Client: The target is the MATH domain of the Arabidopsis thaliana MATH domain and coiled-coil domain-containing protein At3g58340. The site spans strands, short helical stretches and nearby loops.

Target sequence: DKKFCWEIKNFSSLNSERCHSVPVVIGDCKWRLVAFPKGYKADYLSLYLEVADFKSLPSGWRRYVKFRACIVNQLSQELSVQQETQRWFDQNAPGWGFENMLLLTELNAKDGGFLVNGQVMIVAEV

Starting nanobody: EVQVVESGGGLVQPGGSLRLSCAASGFTSNTFINAMAWYRQAPGNQHERVAIIGKSGSALYRDSVKGRFTISRDNAKNTGYLQMNSLKSEDTAVYYCATRAVFRGPVIIPKYYWGQGTQVTVSS

How do they meet?

Consultant: Every structure and effect on binding here is a computed judgment, resting on how a prediction model rates the interface, with nothing measured. Numbering runs sequentially along each chain.

In the binder's CDR2, S56 and S58 hydrogen-bond to target E78, while I52 and L60 lie against target L79. In CDR3, R100 forms a salt bridge with target E106, and Y112 hydrogen-bonds to the same glutamate. Framework residues reach the target's A109 to G112 loop.

Client: What does N34Q+R104G+P110V do to the binder in the first trial?

Consultant: It is far superior by the score and becomes the best design so far. Binder N34 only grazes target E78, whereas the longer Q34 hydrogen-bonds to the backbone of E78 and S80. Binder V110 keeps proline's contact with target Q83, adds V81, and makes a backbone hydrogen bond to Q83, plausibly because valine has the amide hydrogen that proline lacks. Binder position 104 has no lasting contact either way, and binder R49 gains a salt bridge to target E106. The credit cannot be divided among the three mutations.

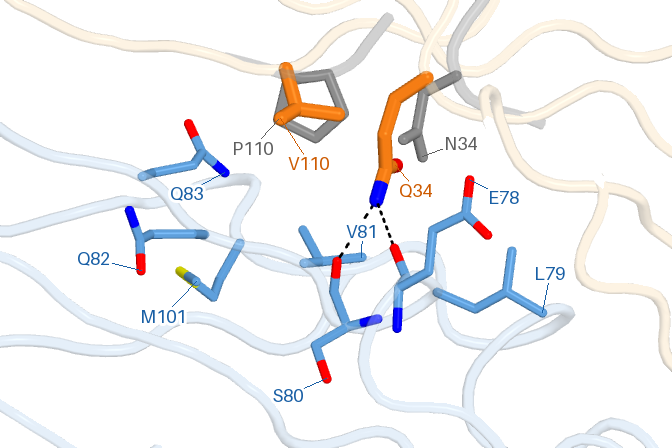
Binder P110V and N34Q near target E78, S80, V81 and Q83, with old side chains gray, new ones orange and target residues blue. In every panel, a dashed line is a polar contact in that particular model; only those that persist from model to model count as bonds in the text.

Client: Building on that, what about S58I+I109W+Y112H?

Consultant: That is expected to hurt. Binder I58 loses serine's hold on target E78, and binder W109 only skims target Q83, as isoleucine does. Binder H112 keeps target L103 and E106 but loses Y44, perhaps because its ring is smaller. The binder's R49 salt bridge also goes.

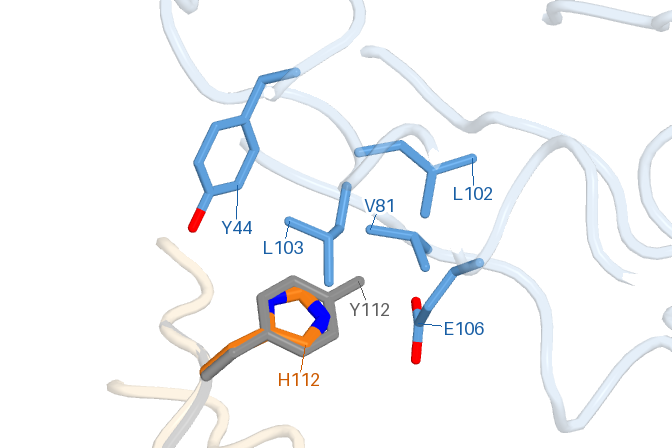
Binder Y112H beside target Y44, L103 and E106.

Client: And I53Y+S58D+Y112W?

Consultant: By the score, it is far inferior. Binder D58 slips away from target E78, possibly through repulsion between the acids. Binder W112 keeps the bond to target E106 but loses Y44, while binder position 53 hardly meets target L79 with either side chain. The binder's R49 salt bridge is lost too.

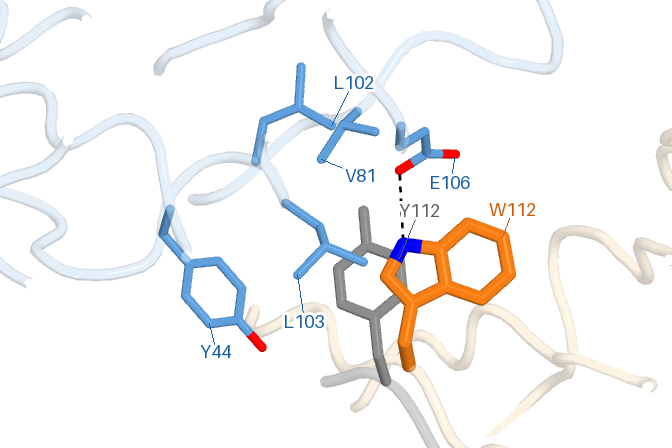
Binder Y112W with target Y44, L103 and E106.

Client: How does Q34D+L60S+I108Y fare?

Consultant: It is inferior by the score. Binder L60 covers target L75, L79 and G112; serine trades that for a hydrogen bond to the target's D111 backbone, probably poor compensation for nonpolar packing. Binder D34 loses glutamine's two hydrogen bonds. Binder Y108 keeps the backbone pairing with target E84 and adds contact with Q82.

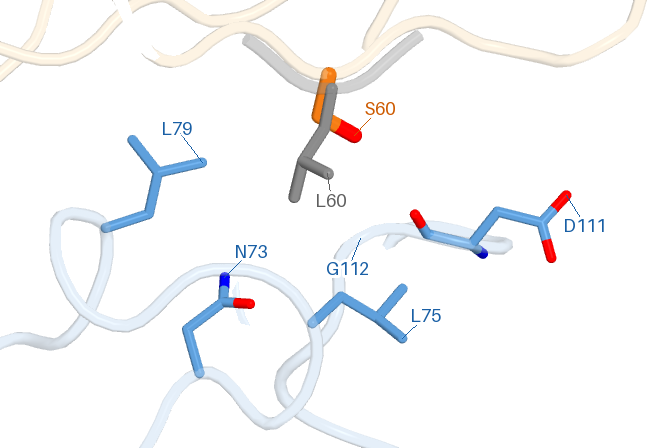
Binder L60S among target L75, L79, D111 and G112.

Client: What comes of K55H+G57H+S58R?

Consultant: It is expected to hurt slightly. Binder H55 retains the bond to target E78, which uses the binder's backbone. Binder H57 has no stable contact where glycine has a faint one. Binder R58 loses serine's bond and packing with target E78, forming no salt bridge despite the opposite charges.

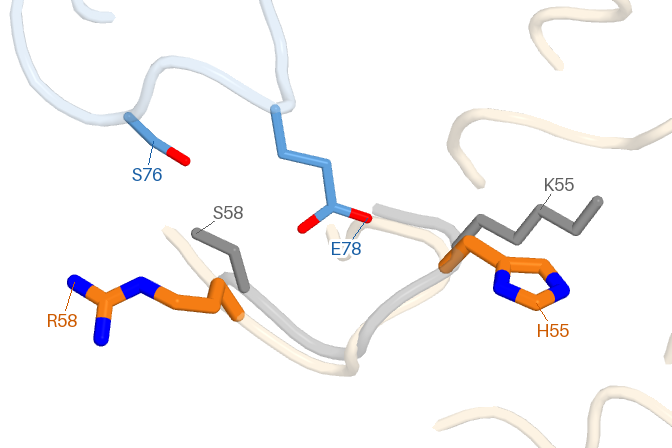
Binder S58R and K55H near target S76 and E78.

Client: What about Q34D+K55L?

Consultant: The score is essentially unchanged, so neither is kept. Binder D34 gives up the bonds to the backbone of target E78 and S80, while binder L55 keeps its own backbone bond to E78. The binder also loses the R49 salt bridge and the S58 backbone bond, but its S56 and R100 gain bonds to target E78 and S80, respectively, which may compensate.

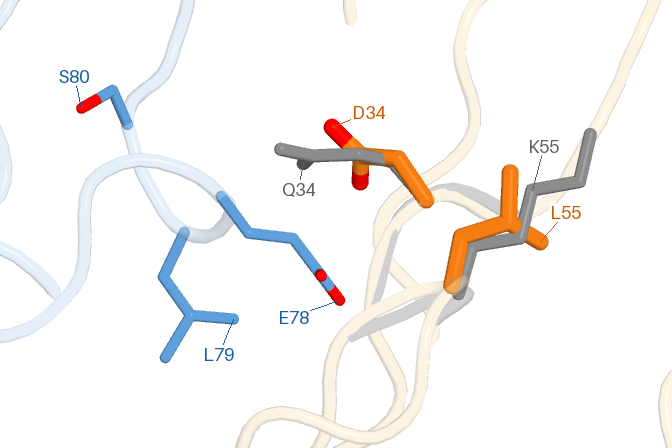
Binder Q34D and K55L by target E78, L79 and S80.

Client: And A35Y+S58Y?

Consultant: This pair is expected to hurt. Binder Y35 makes only glancing contacts, as alanine does. Binder Y58 keeps the backbone bond to target E78 and spreads over S76 and L79. However, binder R49, D63 and R100 lose hydrogen bonds to target G112, D111 and L79, respectively, suggesting that the added bulk shifts the fit.

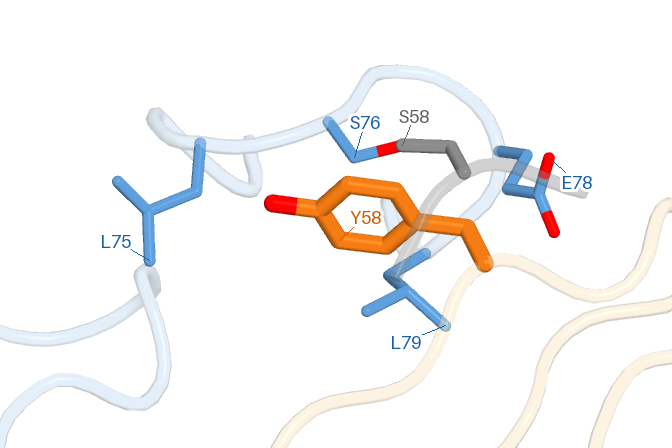
Binder S58Y alongside target S76, E78 and L79.

Client: How does S58R+Y112L compare?

Consultant: It comes out inferior by the score. Binder R58 again scarcely reaches target E78. Binder L112 still rests on target L103 and E106, but without tyrosine's ring and hydroxyl it has neither the Y44 contact nor the E106 hydrogen bond. Binder R49 and D63 lose bonds as well.

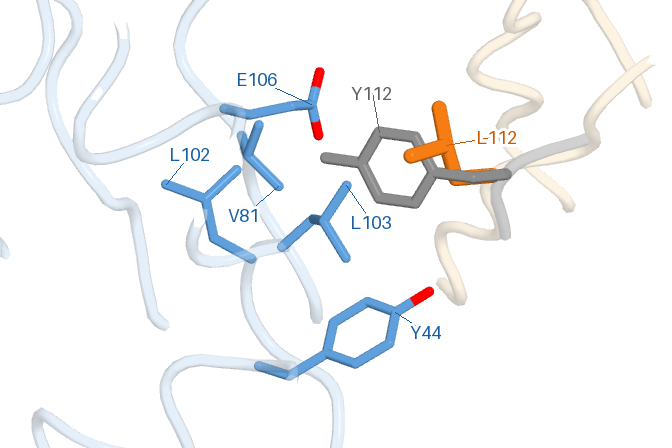
Binder Y112L facing target Y44, L103 and E106.

Client: What happens with Q34N+S56K+S58A?

Consultant: No real change is expected, and the first trial's design stands. Binder N34 loses glutamine's hydrogen bonds. Binder K56 keeps its backbone bond to target E78 and adds packing there. Binder A58 preserves serine's backbone bond and packing with E78, so smallness may matter more than the hydroxyl.

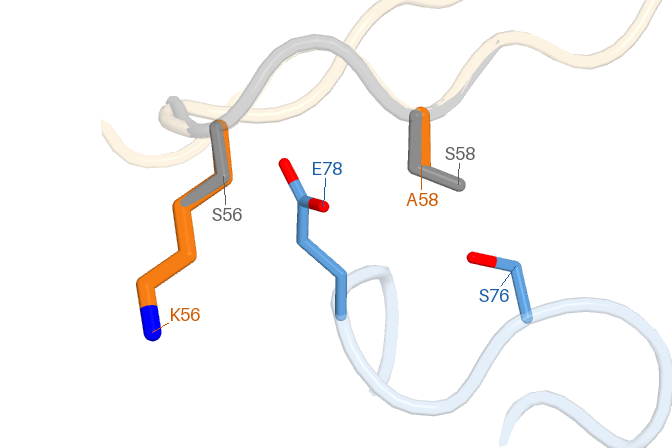
Binder S58A and S56K next to target S76 and E78.

Client: And K55L+V107S?

Consultant: That is expected to help slightly, giving a new best design so far. Binder V107 simply leans on target T85, whereas serine also hydrogen-bonds to it, a polar partner for a polar residue. Binder L55 keeps the backbone bond to target E78, and binder I109 gains contact with target F98. The new hydrogen bond is a plausible cause, though V107S is not tried alone.

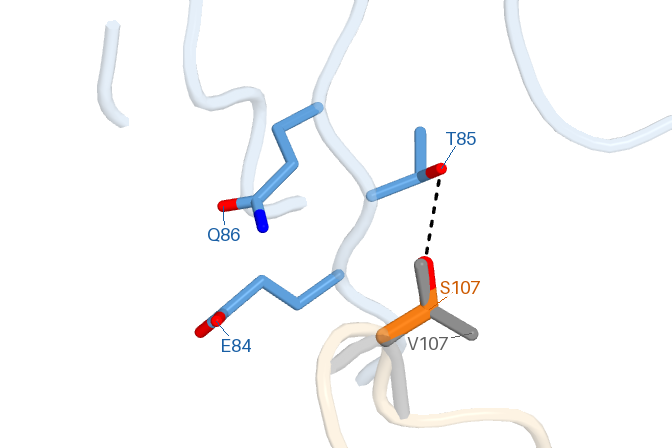
Binder V107S beside target E84, T85 and Q86.

Client: From there, what does S56K+A59T+S107D do?

Consultant: It is slightly superior by the score, and all three carry forward. Binder K56 adds packing against target E78 to its backbone bond, while binder position 59 still has no lasting contact. Binder D107 touches and hydrogen-bonds to target T85 as serine does. The new charges may complement target E78 and nearby R87, although neither forms a salt bridge here.

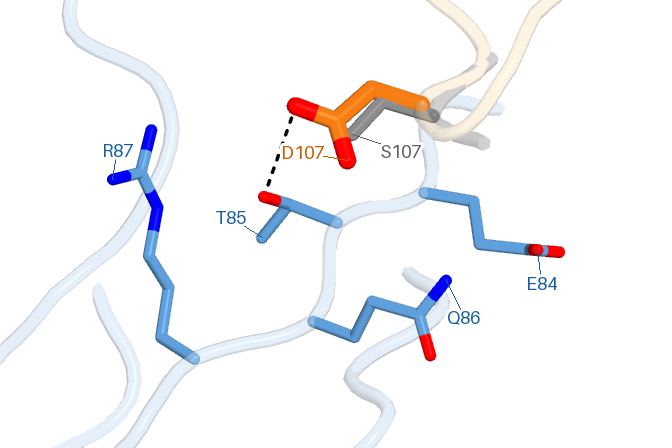
Binder S107D near target T85, Q86 and R87.

Client: What about L55K+G57Y+S58L?

Consultant: The combination is expected to hurt. Binder L58 touches target S76 but gives up serine's hydrogen bonds and packing with E78. Contacts at binder positions 55 and 57 are unchanged. Binder L60, R62 and D63 lose contacts along the target's K110 to G112 loop, so bulk in CDR2 may be displacing its neighbours.

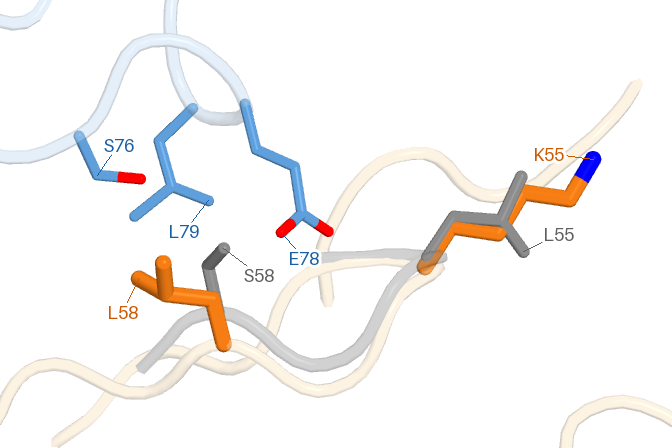
Binder S58L and L55K with target S76, E78 and L79.

Client: How does D107Q+I109S+Y112S turn out?

Consultant: Inferior, by the score. Binder Q107 preserves the contacts with target T85, but binder S109 loses target F98. Binder S112 still hydrogen-bonds to target E106 while leaving Y44 and L103, and binder R49 loses its salt bridge. The serines probably cover too little nonpolar surface.

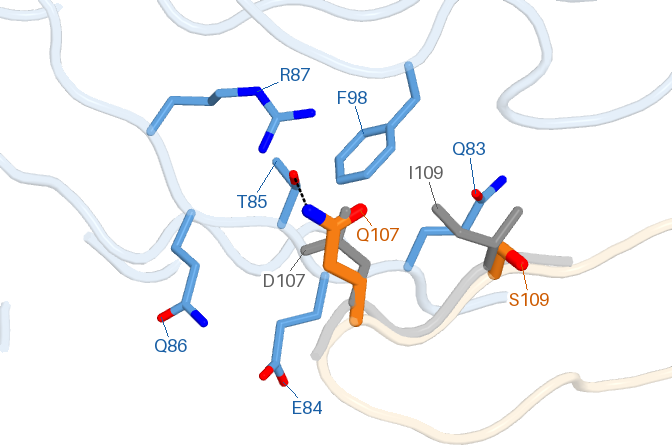
Binder D107Q and I109S around target Q83, T85 and F98.

Client: And G54N+L60Q+I108S?

Consultant: Those are expected to hurt greatly. Binder Q60 keeps target L79 and G112 but loses L75. Binder S108 retains the backbone pairing with target E84 without isoleucine's packing. Binder N54 gains a bond to the target's E78 backbone and rests on L79, while binder Q34 loses its E78 bond and binder R49 releases target A109 and G112. Reduced nonpolar packing and crowding at position 54 are both possible causes.

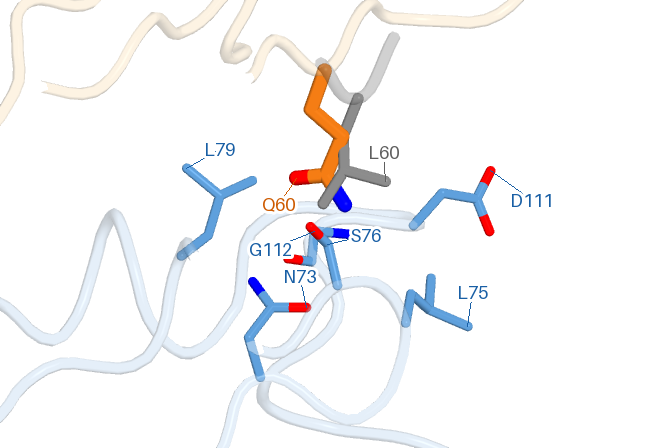
Binder L60Q among target L75, L79 and G112.

Client: What is the prediction for K56R+S58A+G104R?

Consultant: It is about level by the score and is not kept. Binder R56 loses lysine's packing on target E78, and binder A58 loses serine's side-chain bond to it, but both retain their backbone bonds. Binder R104, like glycine, finds no stable partner.

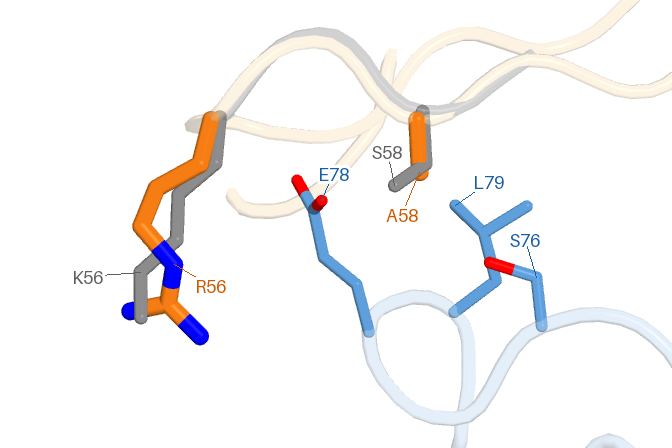
Binder S58A and K56R by target S76, E78 and L79.

Client: What about Q34S+S58A+D107S?

Consultant: It is expected neither to help nor to hurt, so the best design so far stays. Binder S34 loses glutamine's bond to target E78, suggesting that bond is dispensable. Binder A58 again keeps the backbone bond and packing with E78, and binder S107 engages target T85 much as aspartate does.

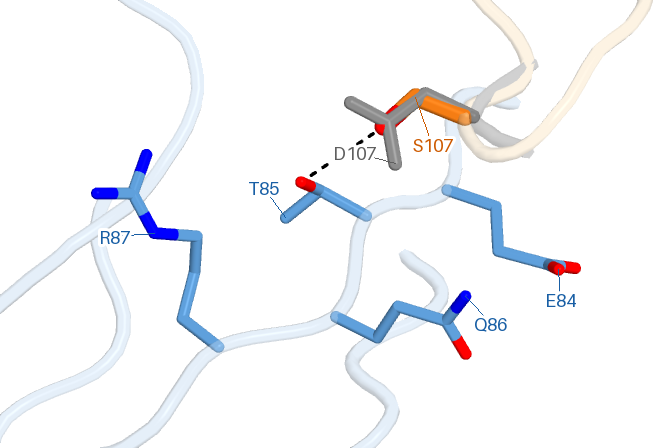
Binder D107S alongside target T85, Q86 and R87.

Client: How does L60F+R100E+I109H do?

Consultant: It is far inferior by the score. Beforehand, binder L60 and I109 cover nonpolar target residues, and binder R100 bonds to the target's L79 backbone, touches V81 and pairs with E106. Afterwards, the binder cannot be placed reliably, so its contacts are unknown. Reversing the charge facing target E106 is a reasonable suspect, but the other mutations may contribute.

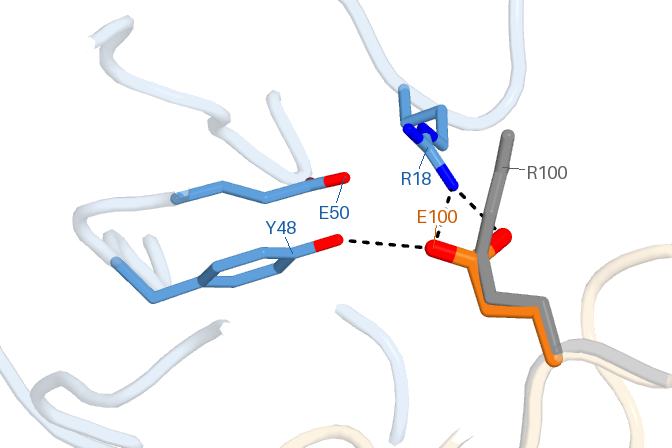
Binder R100E, with the old binder overlaid on the new pose, near target R18, Y48 and E50.

Client: And I53M+V110T+Y112F?

Consultant: That set is expected to hurt. Binder F112, lacking the hydroxyl, loses the hydrogen bond to target E106 and also the Y44 contact. Binder T110 still sits on target V81 and Q83, but a bond to the Q82 backbone replaces the one to Q83. Binder position 53 stays marginal, and binder R49 loses its salt bridge.

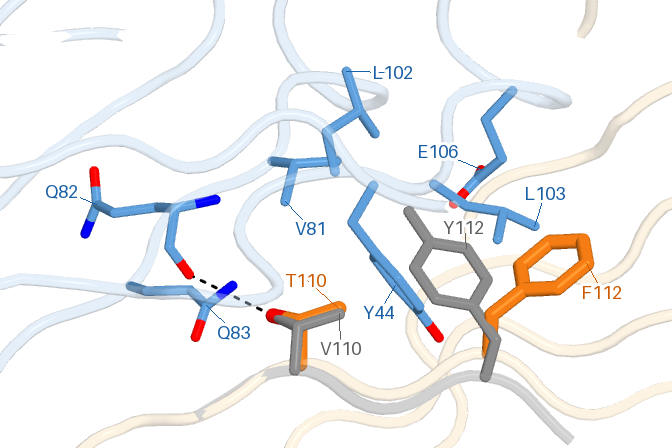
Binder V110T and Y112F with target Y44, V81, Q83 and E106.

Client: Which design is best overall?

Consultant: The one carrying N34Q+K55L+S56K+A59T+R104G+V107D+P110V. It is far superior to the start by the score, and its interface is confidently predicted.

Final sequence: EVQVVESGGGLVQPGGSLRLSCAASGFTSNTFIQAMAWYRQAPGNQHERVAIIGLKGSTLYRDSVKGRFTISRDNAKNTGYLQMNSLKSEDTAVYYCATRAVFGGPDIIVKYYWGQGTQVTVSS

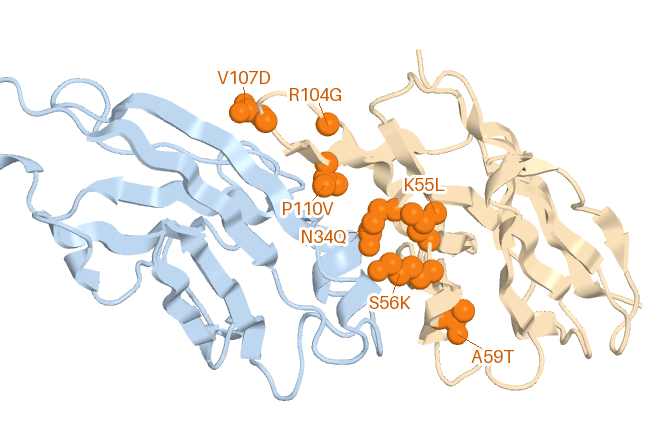
The whole final complex, with the target pale blue, the binder pale orange and side chains that differ from the start as orange spheres.

Client: So what does this target want from a binder?

Consultant: Since the mutations come in groups, each preference is an inference. The predictions favor a CDR3 that runs along the target's V81 to Q86 strand, with valine at binder position 110, isoleucines at 108 and 109 against target E84 and F98, and a small hydrogen-bonding side chain, serine or aspartate, at 107 facing target T85. Around target E106, they favor binder arginines at 49 and 100 and tyrosine at 112, the only residue tried there that both bonds to E106 and reaches target Y44.

In CDR2, they favor leucine at binder position 60 over target L75 and L79, and serine or alanine at 58 beside target E78. Binder positions 55 and 56 bond through their backbones and tolerate change, and 34 and 104 also appear permissive. The predictions argue against larger or charged side chains at binder position 58, polar replacements at 60, an acid at 100, and giving up the tyrosine at 112.